# Mutating a nanobody against arsenate reductase

The starting design was a nanobody modelled against arsenate reductase (glutaredoxin) from the bacterial candidate phyla. All structures and binding outcomes here were computed, and none was measured.

Target: MNTEFTLWHNPRCTKSRETLQILKDNNKNPIIREYLKDKPSESEIFNILELLKIDTNNKNEVLTIVRQKEKFWNSENIILSELSAKEIIEKLGEFPKGIQRPICIKNNTIAVIGRPPENILPLL

Starting nanobody: QVQLVESGGGLVQPGGRLRLSCAASGFTSDIGFVQWYRQSPGTERELVAAIFFQNNATDYGDSVKGRFTISRDNAKTTVYLEMNSLKPEDTATYYCSAHEGKKEYWGRGTQVTVSS

The two are predicted to dock like this:
């Protein structure tokens, strides 16, 4: 199977659905990664961070893929400001709903967050 | 109203180098990406390079990979296209475009001519 595009997708997210539609409108057939149904491993999270060009040792850069306003951080007694970059990455593996979506991956060489969805256009 | 102005085009010999600039006025902080396109008379516009503002990732058309480099300055107001090992087939009008969500802005273009 040729994997030109993979989309980290949440069907309940408007931006994720709009990004998928852009791919379809441009005759792309992405592999849909429903990361909330099948939790990504820490290794998979490191890979996506590398594709996004995020320095995994830089907390401020790692935080760019964290949905920091999610209520579950408080319910789980997780204070992001007190965590290191490594600890945040570990928490994303434990709580994948904290990962920003959608993430559009081209050829396993580059990734872009589709916020707004049009940001993926140069990949097509 | 956002305006893009390309500059740096000119006449150069095969094997030569040029650096194009795409200067922006009226940009908001909401620009998601900038692209360089090129077009020769009688052809369709061809994507040359893109830079994503969220992470400075870059992507290139197959015909220019390894020869061209897109980048931007630290002030994020100018995007560059460094063109090395230029060939006669690179002769075209080069355009930059910028995207702010669904809003699309284009420059008027700058001519690059590669000829001995």
């Amino acid at each position: 199977m040729n994997t030109e595009f993979t989309l980290w997708h949440n069907p309940r997210c408007t931006k994720s659905r709009e990004t998928l539609q852009i791919l379809k409108d441009n005759n792309k057939n992405p592999i849909i990664r429903e990361y909330l149904k099948d939790k990504p491993s820490e290794s998979e999270i490191f890979n996506i961070l590398e594709l996004l060009k995020i320095d995994t040792n830089n907390k401020n850069e790692v935080l760019t893929i964290v949905r920091q306003k999610e209520k579950f951080w408080n319910s789980e007694n997780i204070i992001l400001s007190e965590l290191s970059a490594k600890e945040i990455i570990e928490k994303l593996g434990e709580f994948p709903k904290g990962i920003q979506r959608p993430i559009c991956i081209k050829n396993n060489t580059i990734a872009v967050i589709g916020r707004p969805p049009e940001n993926i256009l140069p990949l097509l | 109203q956002v305006q893009l102005v390309e500059s740096g085009g000119g006449l150069v010999q095969p094997g030569g180098r040029l650096r194009l600039s795409c200067a922006a006025s009226g940009f908001t902080s909401d620009i998601g990406f900038v692209q360089w396109y090129r077009q020769s008379p009688g052809t369709e516009r061809e994507l040359v390079a893109a830079i994503f503002f969220q992470n400075n990732a870059t992507d290139y058309g197959d015909s220019v990979k390894g020869r061209f480099t897109i980048s931007r300055d630290n002030a994020k107001t100018t995007v560059y296209l460094e063109m090395n090992s230029l060939k006669p087939e690179d002769t075209a009008t080069y355009y930059c475009s910028a995207h702010e969500g669904k809003k699309e802005y284009w420059g008027r273009g700058t001519q690059v001519t590669v000829s001995s």

Residues are numbered sequentially along each chain, without an antibody scheme.

The nanobody sat across a target strand (Ile110 to Ile113) and helix (Glu118 to Leu123). Its CDR1 residues Phe33 and Gln35 lay against the helix, and CDR3 touched target Glu118 through Lys102. In CDR2, Ala50 met target Pro122, Phe52 spanned strand and helix, and Ala57 rested on target Lys53 and Ile110. Binder Gln54 and Asn55 hydrogen-bonded to the target backbone, while Asp59 formed a salt bridge with target Lys106.

## Round 1: Asn55Ile

Asn55Ile came out behind the starting design in the prediction. The asparagine had hydrogen-bonded to the backbone of target Leu52 and Ala111, whereas isoleucine only packed against target Leu52 and Val112. Losing those bonds probably outweighed a new salt bridge between binder Lys102 and target Glu118.

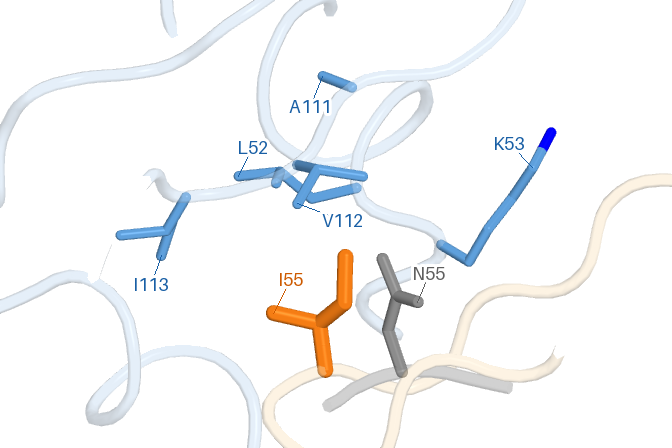
Asn55Ile near target Leu52 and Ala111, with the old side chain gray, the new one orange and target residues blue. Each close-up shows one of several predicted models, with close polar atoms joined by dashes; the description keeps to bonds found in a majority of the models.

## Round 2: Phe33Leu and Asn56Tyr

Together, Phe33Leu and Asn56Tyr were predicted to impair binding severely. Binder Phe33 had covered target Asn119, Leu121 and Pro122, while Asn56 had only grazed target Lys53. The variant could not be placed reliably. Losing the ring's broad surface was a plausible cause, but the tyrosine may have contributed.

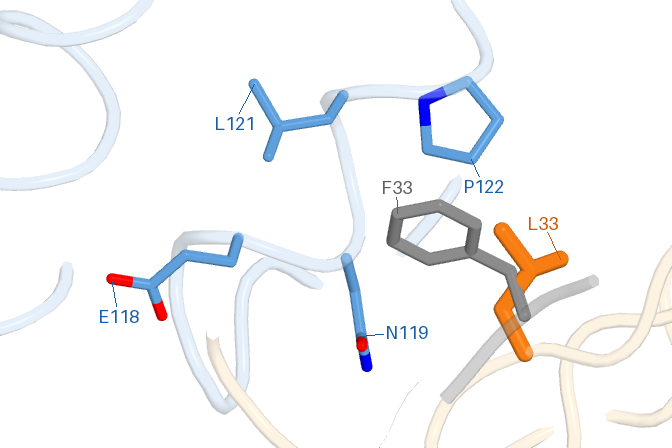
Phe33Leu beside target Asn119, Leu121 and Pro122.

## Round 3: Phe52Ile and Gly101Glu

The pairing of Phe52Ile with Gly101Glu was predicted to improve binding, and it became the current lead. Isoleucine kept the ring's hydrophobic contacts with target Val112, Pro122 and Leu123 but gave up Ile110. Glutamate lay against target Pro116, which glycine had scarcely reached. Elsewhere, binder Phe33 and Lys102 lost their packing on target Asn119 and Glu118, respectively. Neither mutation could be credited alone.

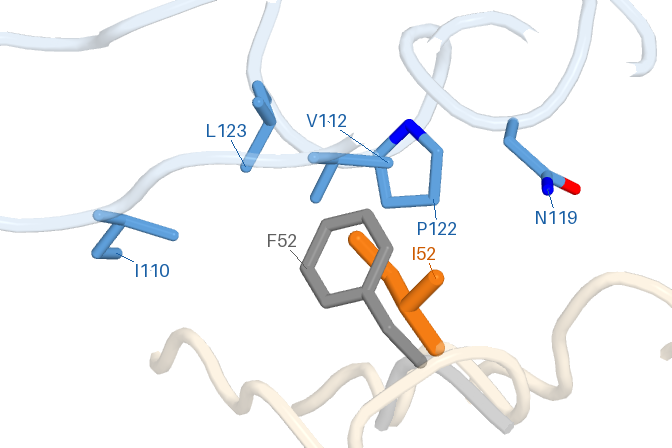
Phe52Ile among target Ile110, Val112, Pro122 and Leu123.

## Round 4: Gln54Ile and Ala57Gly

With Gln54Ile and Ala57Gly, the design fell far behind the current lead in the prediction, and no dependable pose emerged. Isoleucine's side chain could not replace glutamine's hydrogen bond to the backbone of target Ile113. Glycine removed a methyl group near target Lys53 and Ile110 and may have loosened the loop.

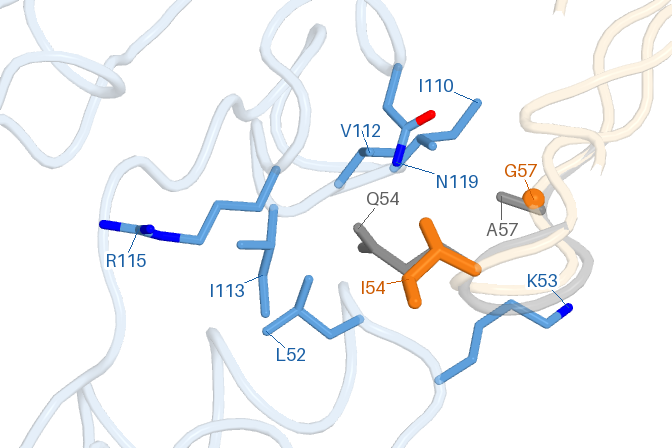
Gln54Ile and Ala57Gly laid onto the earlier design's pose, near target Lys53, Ile110 and Ile113.

## Round 5: Gln54Asn

Gln54Asn was predicted to be highly damaging. Asparagine has the same amide on a chain one carbon shorter, and it merely brushed target Ile113, Arg115 and Asn119. The backbone hydrogen bond was gone, suggesting that reach mattered as well as chemistry. Binder Ile52 also traded target Leu123 for Asn119.

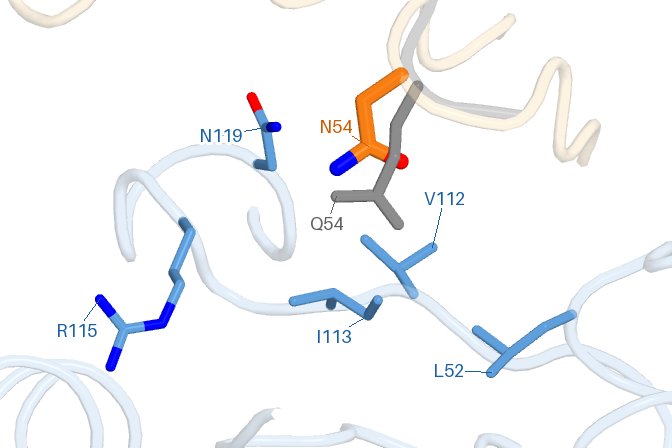
Gln54Asn near target Ile113, Arg115 and Asn119.

## Round 6: Asn55Val

Predicted binding dropped sharply with Asn55Val. Valine rested against target Leu52 and Lys53 but, like isoleucine earlier, made neither backbone hydrogen bond. Both results suggested that this stretch of target backbone needed a polar partner.

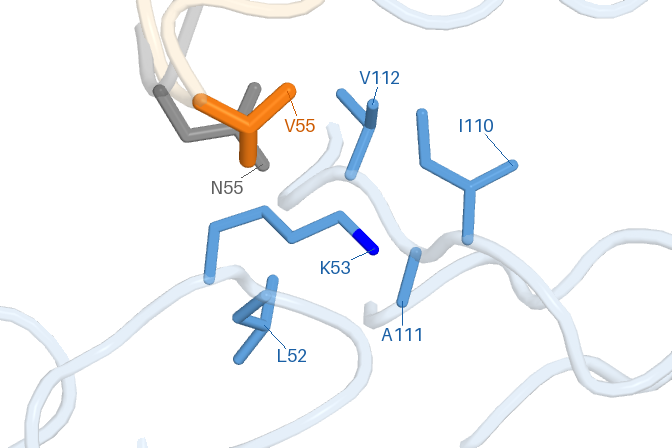
Asn55Val beside target Leu52, Lys53 and Ala111.

## Round 7: Asp59Leu and Glu101Val

Asp59Leu with Glu101Val came out ahead in the prediction, and both were carried forward. Leucine exchanged the salt bridge to target Lys106 for contacts with target Ile110, Pro122 and Leu123, while binder Ile52 let go of Leu123. Valine lost the packing on target Pro116 and only skimmed Glu118. Covering a hydrophobic patch may have been worth more than the ion pair, although the two mutations were not separated.

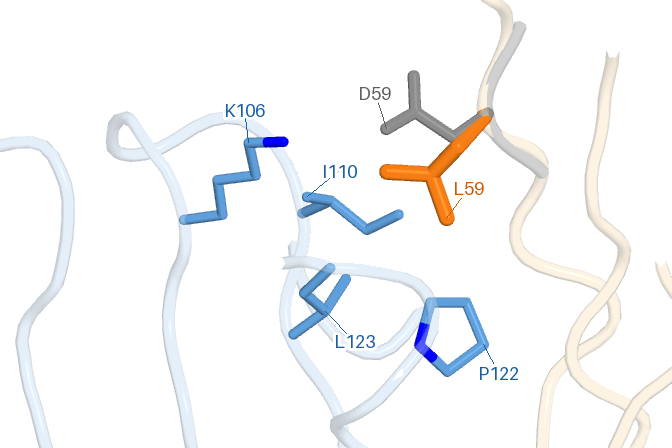
Asp59Leu with target Lys106, Ile110, Pro122 and Leu123.

## Round 8: Gly32Ala and Ile52Leu

Combining Gly32Ala and Ile52Leu was predicted to impair binding greatly, and left the pose uncertain. Binder Gly32 had lain at the edge of target Asn119, and Ile52 against target Val112 and Pro122. An added methyl group or leucine's different branching could have disturbed the fit, but which did was unresolved.

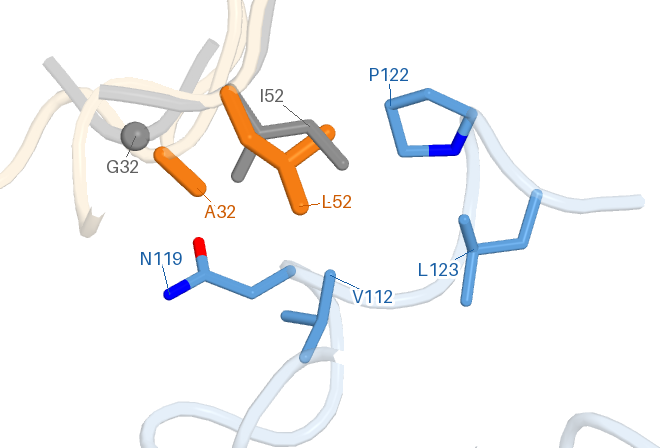
Ile52Leu and Gly32Ala laid onto the earlier design's pose, near target Val112, Asn119 and Pro122.

## Round 9: Asn56Glu and Val101Arg

Asn56Glu and Val101Arg were predicted to be tolerated, with no clear gain, so the current lead stayed. Before and after, binder position 56 only grazed target Lys53, and position 101 target Glu118. The new charges complemented those neighbours, but neither formed a salt bridge.

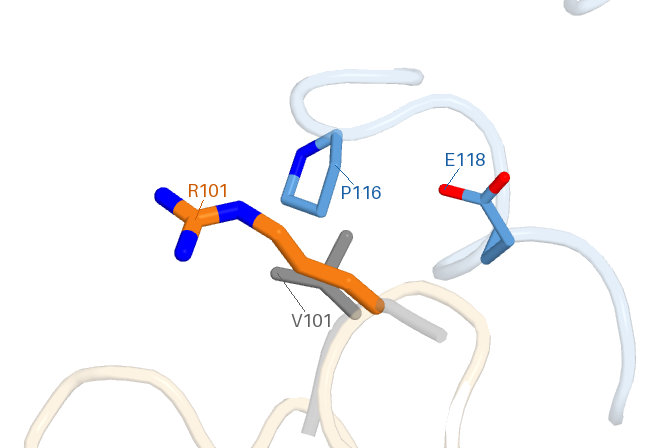
Val101Arg near target Pro116 and Glu118.

## Round 10: Asn56Asp and Val101Thr

Asn56Asp with Val101Thr came out about level in the prediction and was not kept. Aspartate stayed at the fringe of target Lys53, and threonine lightly touched target Pro116 and Glu118. Both positions appeared peripheral in this pose.

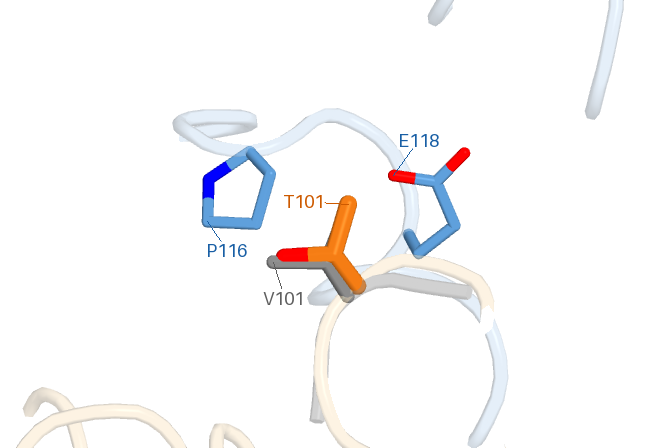
Val101Thr near target Pro116 and Glu118.

## Round 11: His99Arg

His99Arg was predicted to be advantageous and joined the current lead. Histidine had made no consistent target contact, whereas the longer arginine just reached target Glu118 and Leu121. Attraction to the glutamate may have helped, but such faint contacts did not fully explain the gain.

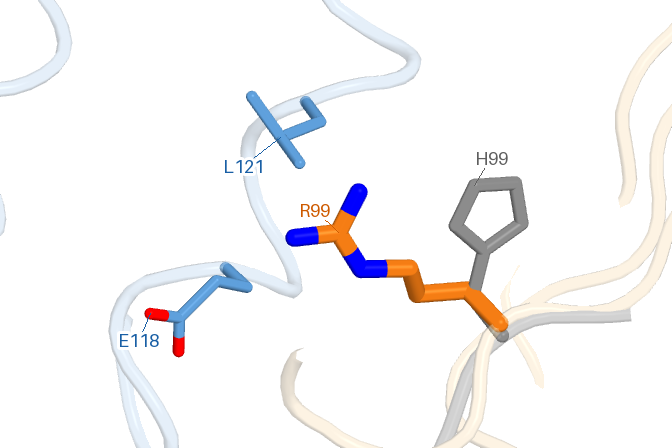
His99Arg near target Glu118 and Leu121.

## Round 12: Gln54Tyr

The prediction put Gln54Tyr far behind the current lead. Tyrosine still hydrogen-bonded to the backbone of target Ile113 and added packing on Val112. However, binder Asn55 lost its bond to target Ala111, and binder Ala57 left target Ile110. The ring seemed to fit at its neighbours' expense.

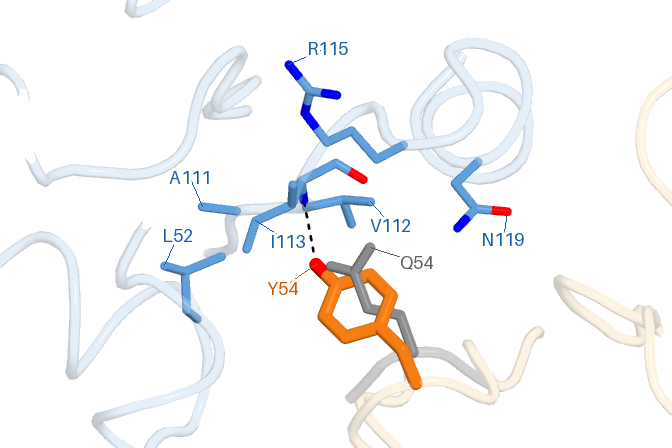
Gln54Tyr beside target Ala111, Val112 and Ile113.

## Round 13: Ala57Arg

Ala57Arg was predicted to do substantial damage. Arginine kept alanine's contact with target Ile110 and gained a hydrogen bond to the backbone of target Thr109, but it also pressed against target Lys53. Repulsion between the two positive charges probably outweighed the extra bond.

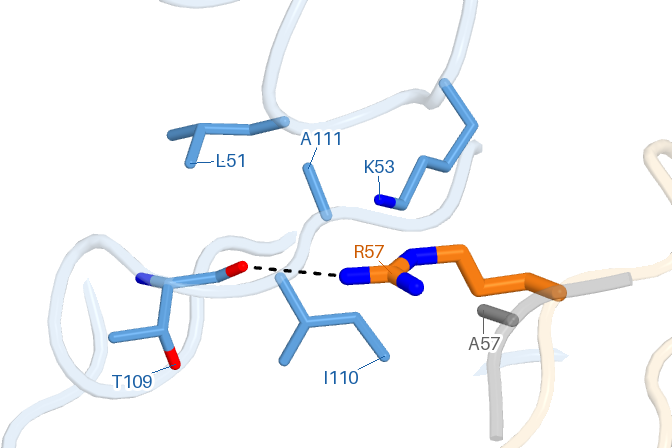
Ala57Arg among target Lys53, Thr109 and Ile110.

## Round 14: Gln54Trp

A large loss of predicted binding followed Gln54Trp. The indole lay against target Leu52, Thr64 and Ile113, but the hydrogen bond to Ile113 disappeared, as did binder Asn55's bond to target Ala111. As with tyrosine, added bulk appeared to disrupt the loop's hold on the strand.

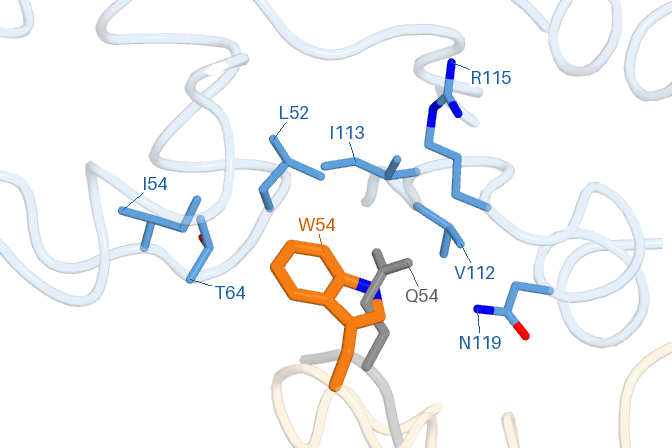
Gln54Trp among target Leu52, Thr64 and Ile113.

## Round 15: Ile52Met

Ile52Met came out far behind in the prediction. Methionine retained isoleucine's contacts with target Val112 and Pro122 and added Ile110 and Leu123, much as the original phenylalanine had. The contacts did not account for the loss, though a rigid, β-branched side chain may have suited the site better.

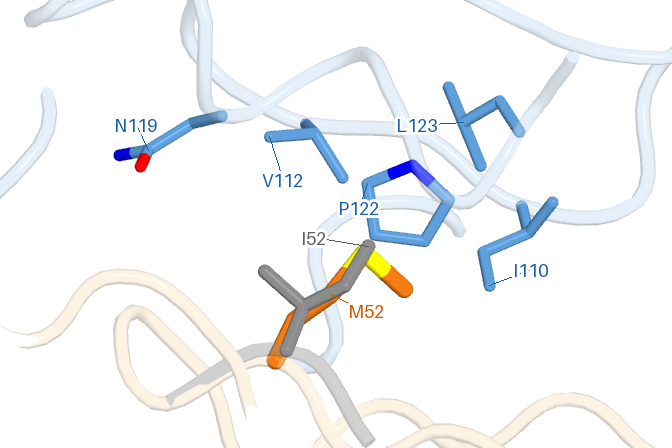
Ile52Met among target Ile110, Val112, Pro122 and Leu123.

## Round 16: Leu59Asp and Arg99Glu

Leu59Asp with Arg99Glu was predicted to impair binding markedly. Aspartate restored the salt bridge to target Lys106 but abandoned target Ile110, Pro122 and Leu123, and binder Ala57 also lost Ile110. Glutamate made no lasting contact where arginine had approached target Glu118. Lost hydrophobic cover and the reversed charge could both have contributed.

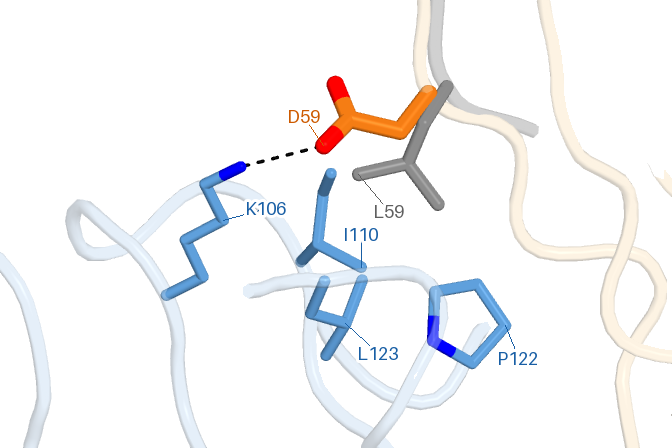
Leu59Asp with target Lys106, Ile110, Pro122 and Leu123.

## The resulting design

The best design was the lead from round 11, carrying Phe52Ile, Asp59Leu, His99Arg and Gly101Val. It came out far ahead of the start in the prediction, with a confidently modelled interface.

Final nanobody: QVQLVESGGGLVQPGGRLRLSCAASGFTSDIGFVQWYRQSPGTERELVAAIIFQNNATLYGDSVKGRFTISRDNAKTTVYLEMNSLKPEDTATYYCSAREVKKEYWGRGTQVTVSS

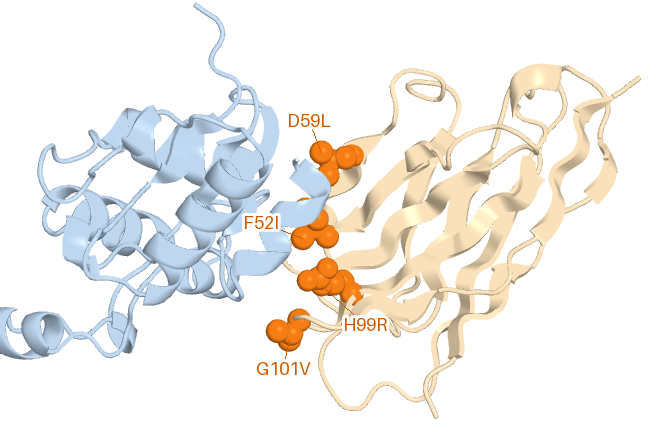
The whole final complex, with the target pale blue, the binder pale orange and side chains that differ from the start as orange spheres.

## What this target wants from a binder

The predictions favored hydrophobic cover of the target's strand and helix. Binder Phe33 lay on target Leu121 and Pro122, Ile52 on Val112 and Pro122, and Leu59 on Ile110, Pro122 and Leu123. Isoleucine was preferred to methionine at position 52, while the support for Phe33 and Leu59 came only from paired mutations.

They also favored precisely sized amides facing the target backbone: binder Gln54 for target Ile113, and Asn55 for target Leu52 and Ala111. Beside these, the small Ala57 suited target Ile110. Near target Glu118, the favored design carried positive charge, with Arg99 close by and Lys102 forming a salt bridge. Binder positions 56 and 101 accepted several side chains.

The predictions argued against shorter or aromatic residues at binder position 54, aliphatic ones at 55, and a long, positive side chain at 57 next to target Lys53. Extra contacts brought no predicted benefit where they cost the backbone hydrogen bonds.